The target is acyl carrier protein from Protostomia.

Target sequence: KKFLSHVPLTLDMVNQRVLLVLRLYDKINPDKLTLESHFINDLGLDSLDHVEVIMAIEDEFGFEIPDSDAERLLTPAHIVQYIADKEDLH

Starting minibinder sequence: MTEAEKLANYLKRLAAKLAVHAIRQDISPKIVEKRFNEKLDKLAETADEDSKKVIRKYRKSFKKMMKEVAAYQKKMRKKNGIHPGKAEQ

Predicted structure:
Amino acid sequence: KKFLSHVPLTLDMVNQRVLLVLRLYDKINPDKLTLESHFINDLGLDSLDHVEVIMAIEDEFGFEIPDSDAERLLTPAHIVQYIADKEDLH
Amino acid sequence: MTEAEKLANYLKRLAAKLAVHAIRQDISPKIVEKRFNEKLDKLAETADEDSKKVIRKYRKSFKKMMKEVAAYQKKMRKKNGIHPGKAEQ
């Protein structure tokens, strides 16, 4: 739990920020986007598009996600959990 | 920061990540270069002149980078005895 920070670190705010970033990605149909939508199987992205998606998440949250970690982040919920683990959120 | 500087930073990161991804997943450099060039073509549609200079620079540098990736993949296939790599669609 952080005091004196303007960064929204609650799990709900991470959910909202992740979904916002993804909604703005031009190859994602926002009507199909849920926390459980699979980037490849449900949203029709390929692995190169996935690299761009991960970069957008890195830019929003201000930290790097190595490609070896990114390989397992295949839904928005996976990304949210990864960020939550990194920030020690409950 | 200018629009061209923001674009250069983005393209630098994208180029590096795509090269690493191509090596890790053994993706055809031709496919990766085509996709990168498609992104550059789209960005050029609304780019100012300074940004267009950045785009031309990265088009040339990424082409060279993909030749290096191809050489590395060929070397690794020969060393490891692995058949031709997987390309992602």
């Amino acid at each position: 739990k952080k005091f004196l920070s303007h960064v929204p670190l609650t799990l709900d705010m991470v959910n909202q920020r992740v979904l916002l970033v993804l909604r703005l990605y031009d190859k994602i149909n926002p009507d199909k986007l849920t926390l459980e939508s699979h980037f490849i199987n449900d949203l029709g992205l390929d692995s190169l598009d996935h690299v761009e998606v991960i970069m957008a998440i890195e830019d929003e949250f201000g930290f790097e996600i190595p490609d070896s970690d990114a390989e397992r982040l295949l839904t928005p919920a996976h990304i949210v959990q990864y960020i939550a683990d990194k920030e020690d959120l409950h | 920061m200018t629009e061209a500087e923001k674009l250069a930073n983005y393209l630098k990161r994208l180029a590096a990540k795509l090269a690493v991804h191509a090596i890790r997943q053994d993706i055809s450099p031709k496919i990766v270069e085509k996709r990168f060039n498609e992104k550059l073509d789209k960005l050029a549609e609304t780019a100012d002149e300074d940004s267009k200079k950045v785009i031309r620079k990265y088009r040339k540098s990424f082409k060279k980078m993909m030749k290096e990736v191809a050489a590395y993949q060929k070397k690794m296939r020969k060393k490891n005895g692995i058949h031709p790599g997987k390309a992602e669609q």

All structures and binding effects described here are computed predictions, and none is an experimental measurement.

## Variant 1: positions 25 and 35

Q: Tell me what asparagine in place of the binder's Gln25, with glutamine in place of Arg35, does to predicted affinity.

A: It leaves it about the same. Asn25 keeps the hydrogen bond to the target's Glu71. Gln35 gives up salt bridges to the target's Asp46 and Asp49, but escapes the like charge of nearby Lys27 and hydrogen-bonds to the Leu48 backbone. These changes may offset each other. The starting design remains the current lead.

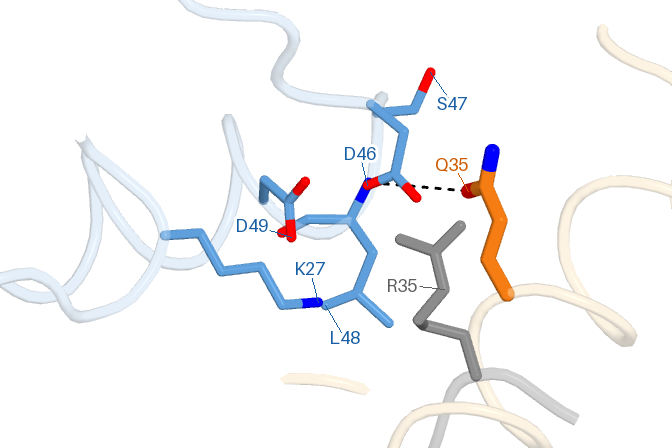
Glutamine in place of Arg35 near the target's Lys27, Asp46, Leu48 and Asp49, with the old side chain gray, the new one orange and target residues blue. Dashes in these pictures mark polar contacts in a single prediction; the text counts only contacts that most of the models share.

## Variant 2: positions 25 and 42

Q: What does asparagine in place of Gln25, with tryptophan in place of Lys42, do to the binder's predicted affinity?

A: It lowers it. This time Asn25 loses the hydrogen bond to the target's Glu71, and uncharged Trp42 finds nothing to replace the salt bridge to the target's Asp26. Either loss could matter, and neither substitution is kept.

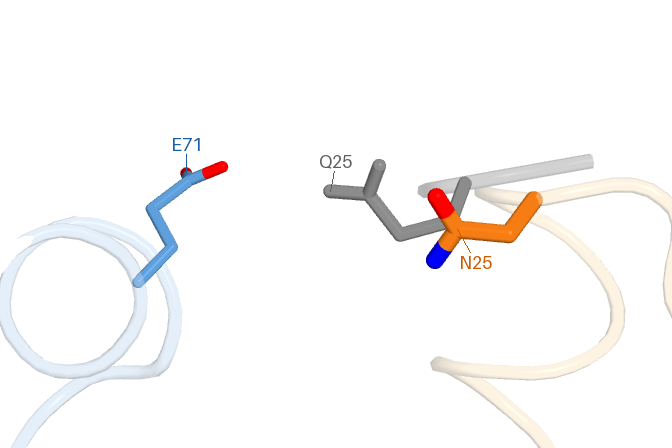
Asparagine in place of Gln25, with the target's Glu71.

## Variant 3: positions 18 and 39

Q: Could you tell me whether tyrosine in place of the binder's Leu18, with glutamate in place of Lys39, improves predicted affinity?

A: No, it drops sharply, and the complex cannot be modelled reliably. In the current lead, Leu18 rests against the target's Val51 and Lys39 pairs with its Glu52. Crowding by tyrosine and repulsion between glutamates are both plausible causes. The pair is discarded.

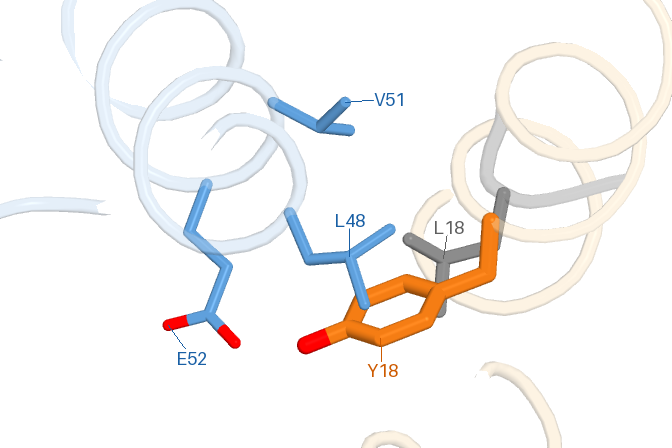
Tyrosine in place of Leu18, overlaid on the earlier design's pose, with the target's Leu48, Val51 and Glu52.

## Variant 4: position 24

Q: With proline in place of Arg24, is the binder predicted to hold onto the target as well as before?

A: No, far less well, and its placement becomes uncertain. Arg24 forms salt bridges with the target's Asp67 and Glu71 and lies against Ser68. Proline removes that side chain and, lacking a backbone amide hydrogen, probably disrupts the binder's first helix too. Arginine stays.

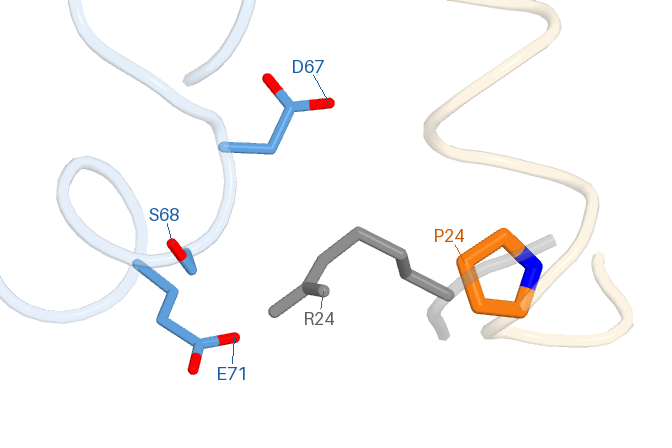
Proline in place of Arg24, with the target's Asp67, Ser68 and Glu71.

## Variant 5: position 39

Q: Tell me what glutamine in place of the binder's Lys39 does to predicted affinity.

A: It lowers it greatly. Lysine, on the binder's second helix, makes a salt bridge with the target's Glu52, whereas neutral glutamine only grazes that residue. With nothing else substituted, the result suggests that this charge pair is an important anchor. Lysine stays.

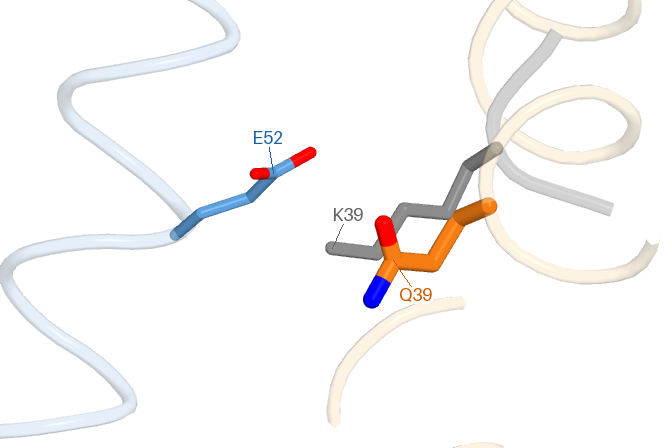
Glutamine in place of Lys39, with the target's Glu52.

## Variant 6: positions 17 and 32

Q: What does valine in place of Lys17, with alanine in place of Val32, do to the binder's predicted affinity?

A: It lowers it steeply, leaving no dependable model of the complex. Lys17 lays its hydrocarbon stem across the target's Val51 and Met55 and offers its charge to Glu58, a combination short valine cannot supply. Val32 only brushes the target's Leu48, so position 17 is the likelier cause, though it is not isolated here. Both substitutions are dropped.

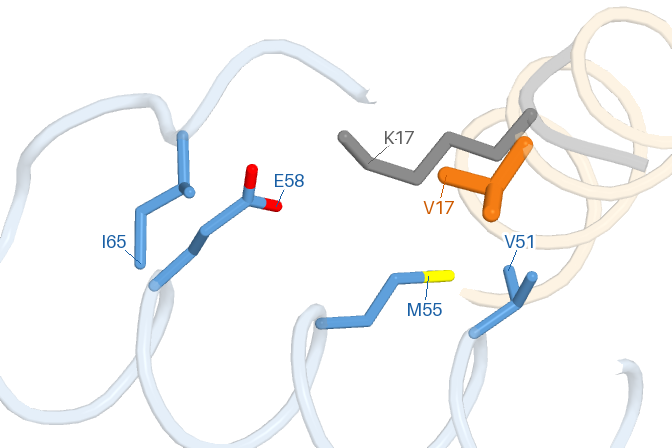
Valine in place of Lys17, overlaid on the earlier design's pose, with the target's Val51, Met55 and Glu58.

## Variant 7: position 35

Q: Could you tell me whether tyrosine in place of the binder's Arg35 improves predicted affinity?

A: No, it holds about steady. Tyrosine sits against the target's Leu48, Asp49 and Glu52, hydrogen-bonding to the backbone of the first and to both acids. These contacts apparently only make up for arginine's lost salt bridges, so the current lead stands.

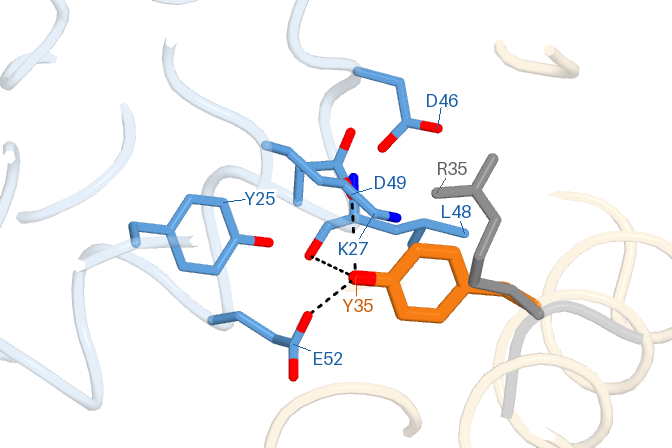
Tyrosine in place of Arg35, with the target's Lys27, Asp46, Leu48, Asp49 and Glu52.

## Variant 8: positions 14 and 25

Q: With phenylalanine in place of both Leu14 and Gln25, is the binder predicted to hold on as well as before?

A: No, it holds on less well. Phe14 extends leucine's contact with the target's Met55 to Val51 and Glu52, but Phe25 cannot hydrogen-bond to the target's Glu71. The lost polar contact or an awkward fit of the larger ring at 14 could be responsible. Neither is carried forward.

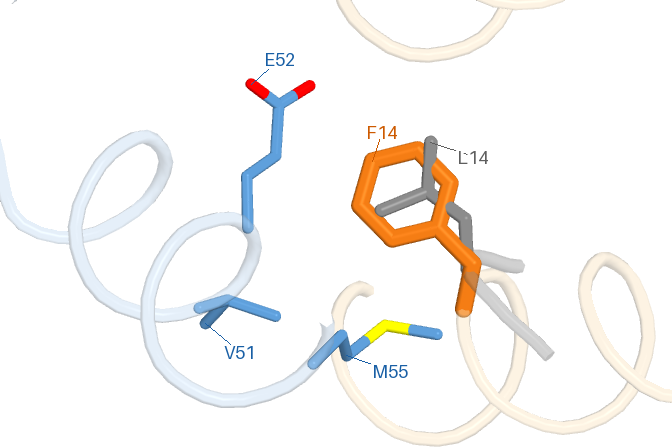
Phenylalanine in place of Leu14, with the target's Val51, Glu52 and Met55.

## Variant 9: position 17

Q: Tell me what tyrosine in place of the binder's Lys17 does to predicted affinity.

A: It lowers it. The ring still covers the target's Val51 and Met55, reaches Ile54 and Asp67, and hydrogen-bonds to the Ile65 backbone. However, the salt bridge to the target's Glu58 is gone. Together with variant 6, this suggests that wider contact cannot replace positive charge here. Lysine stays.

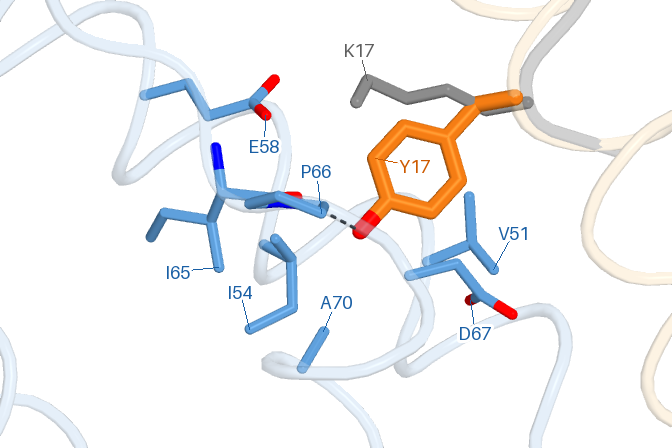
Tyrosine in place of Lys17, with the target's Val51, Ile54, Glu58, Ile65 and Asp67.

## Variant 10: positions 24 and 88

Q: What does lysine in place of Arg24, with phenylalanine in place of Glu88, do to the binder's predicted affinity?

A: Nothing meaningful. Lys24 keeps the salt bridge to the target's Glu71, while the target's Asp67 now pairs with the binder's Lys17, perhaps compensating for the missing arginine. Phe88, in the binder's tail, loses a hydrogen bond to the target's Ser47. The current lead is unchanged.

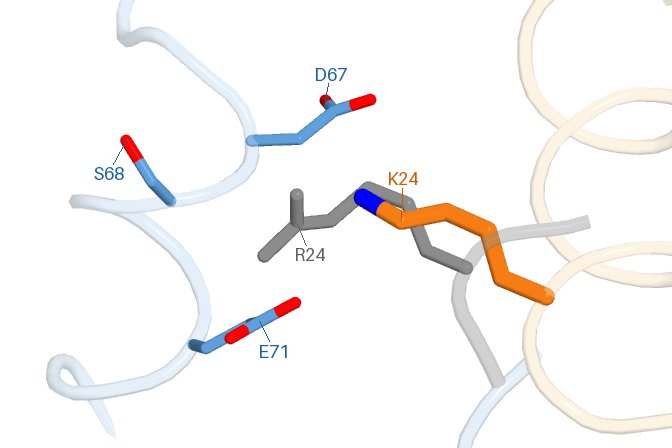
Lysine in place of Arg24, with the target's Asp67, Ser68 and Glu71.

## Variant 11: positions 20 and 35

Q: Could you tell me whether arginine in place of the binder's Val20, with histidine in place of Arg35, improves predicted affinity?

A: Yes, it improves. Valine hardly reaches the target's Asp67, but long, positive Arg20 forms a salt bridge with it. His35 trades arginine's salt bridges, and its closeness to the target's Lys27, for packing against Leu48 and Asp49 and a hydrogen bond to Glu52. The binder's Leu18 also gains contact with the target's Leu48. The credit cannot be divided between the substitutions, and both enter the new current lead.

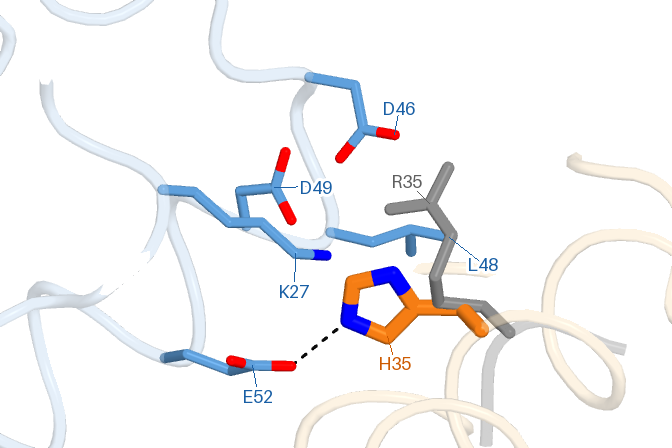
Histidine in place of Arg35, with the target's Lys27, Asp46, Leu48, Asp49 and Glu52.

## Variant 12: position 42

Q: With arginine in place of Lys42, is the binder predicted to hold on as well as before?

A: Yes, about as well. Arginine preserves the salt bridge to the target's Asp26, although it also approaches the positive Lys27 next door. With no clear gain, the current lead keeps lysine.

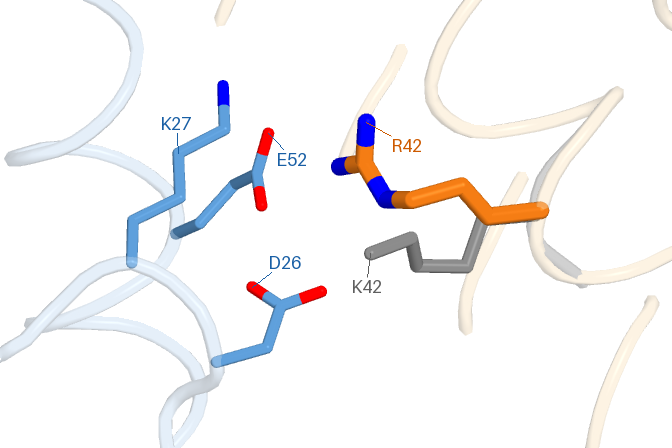
Arginine in place of Lys42, with the target's Asp26, Lys27 and Glu52.

## Variant 13: positions 13 and 39

Q: Tell me what asparagine in place of the binder's Arg13, with glutamine in place of Lys39, does to predicted affinity.

A: It lowers it greatly, and no trustworthy bound arrangement emerges. The substitutions remove the charges that pair Arg13 with the target's Glu58 and Asp59, and Lys39 with its Glu52. Gln39 is very costly alone in variant 5, so the share due to Asn13 is unknown. Both are rejected.

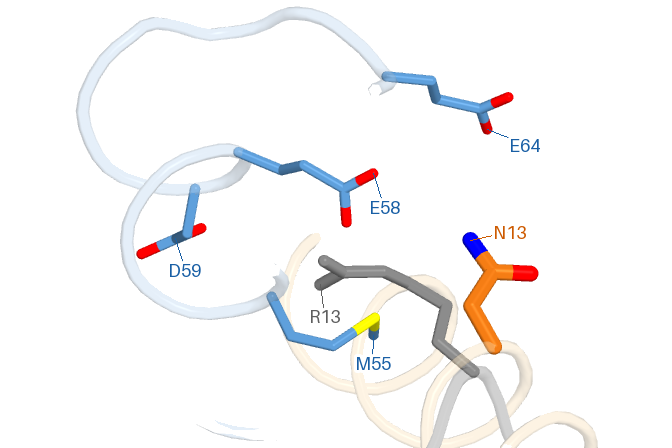
Asparagine in place of Arg13, with the target's Met55, Glu58 and Asp59.

## Variant 14: position 12

Q: What does glycine in place of Lys12 do to the binder's predicted affinity?

A: It raises it. Neither residue makes lasting contact with the target, so the contacts do not explain the gain, and glycine ordinarily makes a helix less stable. Gly12 joins Arg20 and His35 in the current lead.

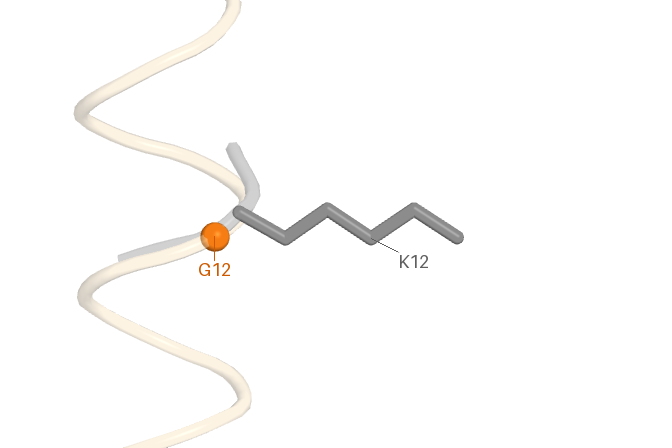
Glycine in place of Lys12, with no target residue close enough to draw.

## Variant 15: position 88

Q: Could you tell me whether alanine in place of the binder's Glu88 improves predicted affinity?

A: No, it is essentially steady. In the current lead, Glu88 no longer has its hydrogen bond to the target's Ser47, and alanine finds no partner either. This tail position seems to contribute little, and glutamate stays.

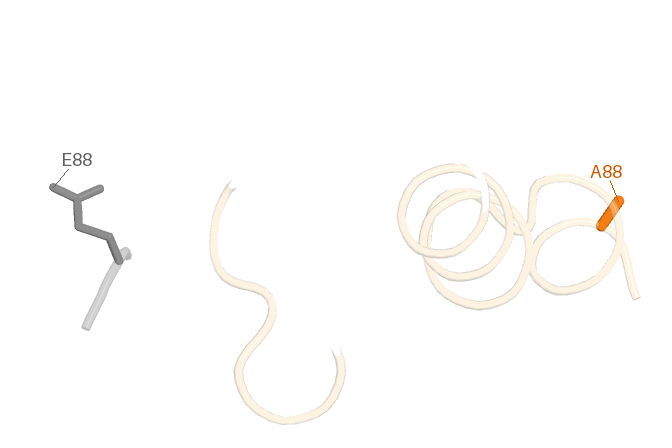
Alanine in place of Glu88, with the old binder overlaid on the new pose and no target residue close enough to draw.

## Variant 16: positions 20 and 24

Q: With glycine in place of Arg20 and leucine in place of Arg24, is the binder predicted to hold on as well as before?

A: No, far less well. Arg20 pairs with the target's Asp67, while Arg24 leans on that residue and pairs with Glu71. Neither replacement stays in touch with the target. Leaving this acidic patch without either arginine probably explains the fall, though glycine may also loosen the helix. The arginines stay.

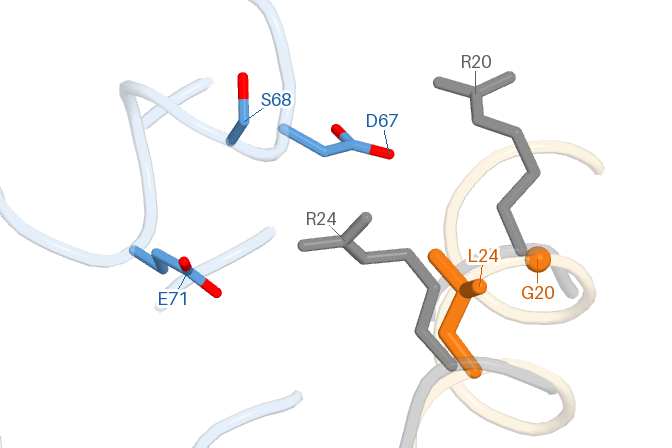
Glycine in place of Arg20 and leucine in place of Arg24, with the target's Asp67, Ser68 and Glu71.

## Variant 17: position 48

Q: Tell me what serine in place of the binder's Asp48 does to predicted affinity.

A: It leaves it about the same. This loop position engages the target with neither side chain, so removing its charge has little evident consequence. The substitution is not kept.

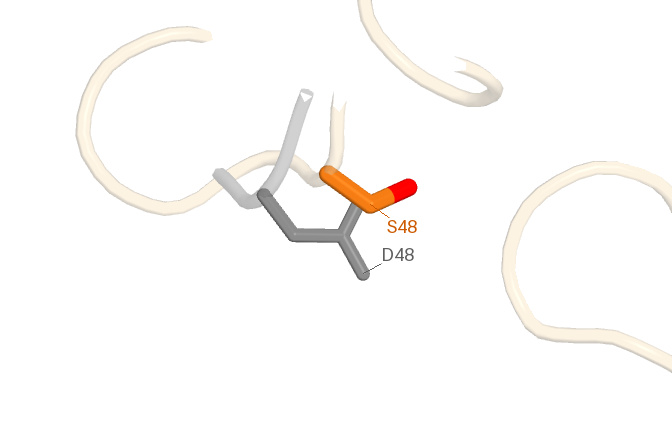
Serine in place of the binder's Asp48, with no target residue close enough to draw.

## Variant 18: position 6

Q: What does glutamate in place of Lys6 do to the binder's predicted affinity?

A: Nothing meaningful. Neither residue has a stable partner on the target, which likely explains why reversing the charge early in the first helix is tolerated. The current lead stands.

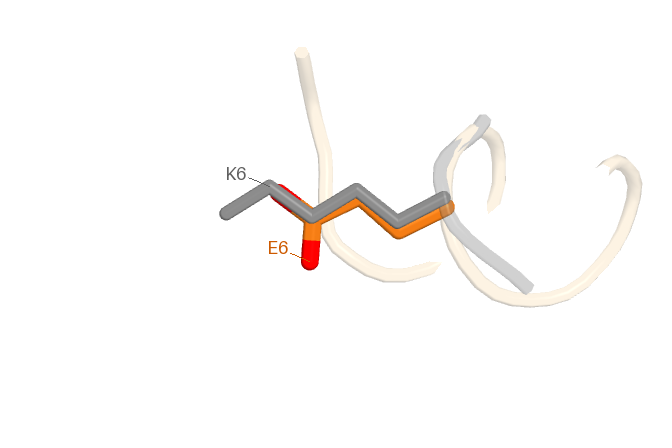
Glutamate in place of Lys6, with no target residue close enough to draw.

## Variant 19: positions 21 and 24

Q: Could you tell me whether valine in place of the binder's His21, with tyrosine in place of Arg24, improves predicted affinity?

A: No, it stays about level. Val21 still touches the target's Val51 but loses the hydrogen bond to Ser47, which the binder's Gln25 now supplies. Tyr24 lies against the target's Asp67 without a salt bridge to Glu71. Charge at 24 thus appears dispensable in this setting, perhaps because Arg20 remains. Neither substitution is kept.

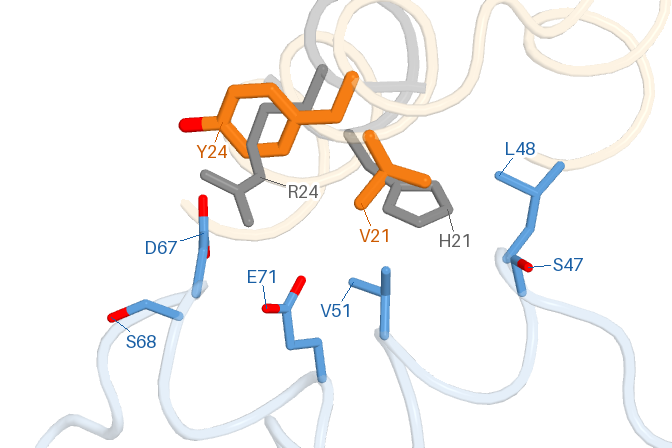
Valine in place of His21 and tyrosine in place of Arg24, with the target's Ser47, Val51, Asp67 and Glu71.

## What the target wants

The best design overall is variant 14, which differs from the start by Gly12, Arg20 and His35. It has a confidently modelled interface and is predicted to bind far better than the starting design.

Final sequence: MTEAEKLANYLGRLAAKLARHAIRQDISPKIVEKHFNEKLDKLAETADEDSKKVIRKYRKSFKKMMKEVAAYQKKMRKKNGIHPGKAEQ

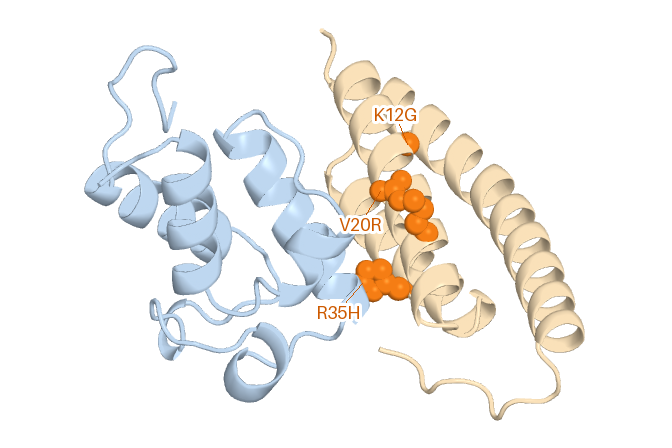
The whole final complex, with the target pale blue, the binder pale orange and side chains that differ from the start as orange spheres.

The predictions favor a binder that covers the target's hydrophobic Leu48, Val51 and Met55 while offering positive charges to the surrounding acids. The binder's Tyr10, Leu14, Leu18, His21 and Val32 provide the cover, helped by the stems of Arg13 and Lys17.

The clearest preferences are for lysine at binder position 39, facing the target's Glu52, and at 17, facing its Glu58. The binder's Arg13 pairs with the target's Glu58 and Asp59, and Arg20 and Arg24 serve its Asp67 and Glu71. Position 24 also accepts lysine or tyrosine in the combinations tried. Position 35 accommodates varied side chains that can both pack and hydrogen-bond, with histidine in the best design.

The predictions argue against removing the charge at binder positions 17 or 39, stripping both arginines from 20 and 24, or putting proline at 24. Aromatic rings at 14, 18, 25 and 42 appear only in paired substitutions that fare worse, so they deserve caution. Positions 6, 48 and 88 look permissive, while the benefit of Gly12 remains unexplained.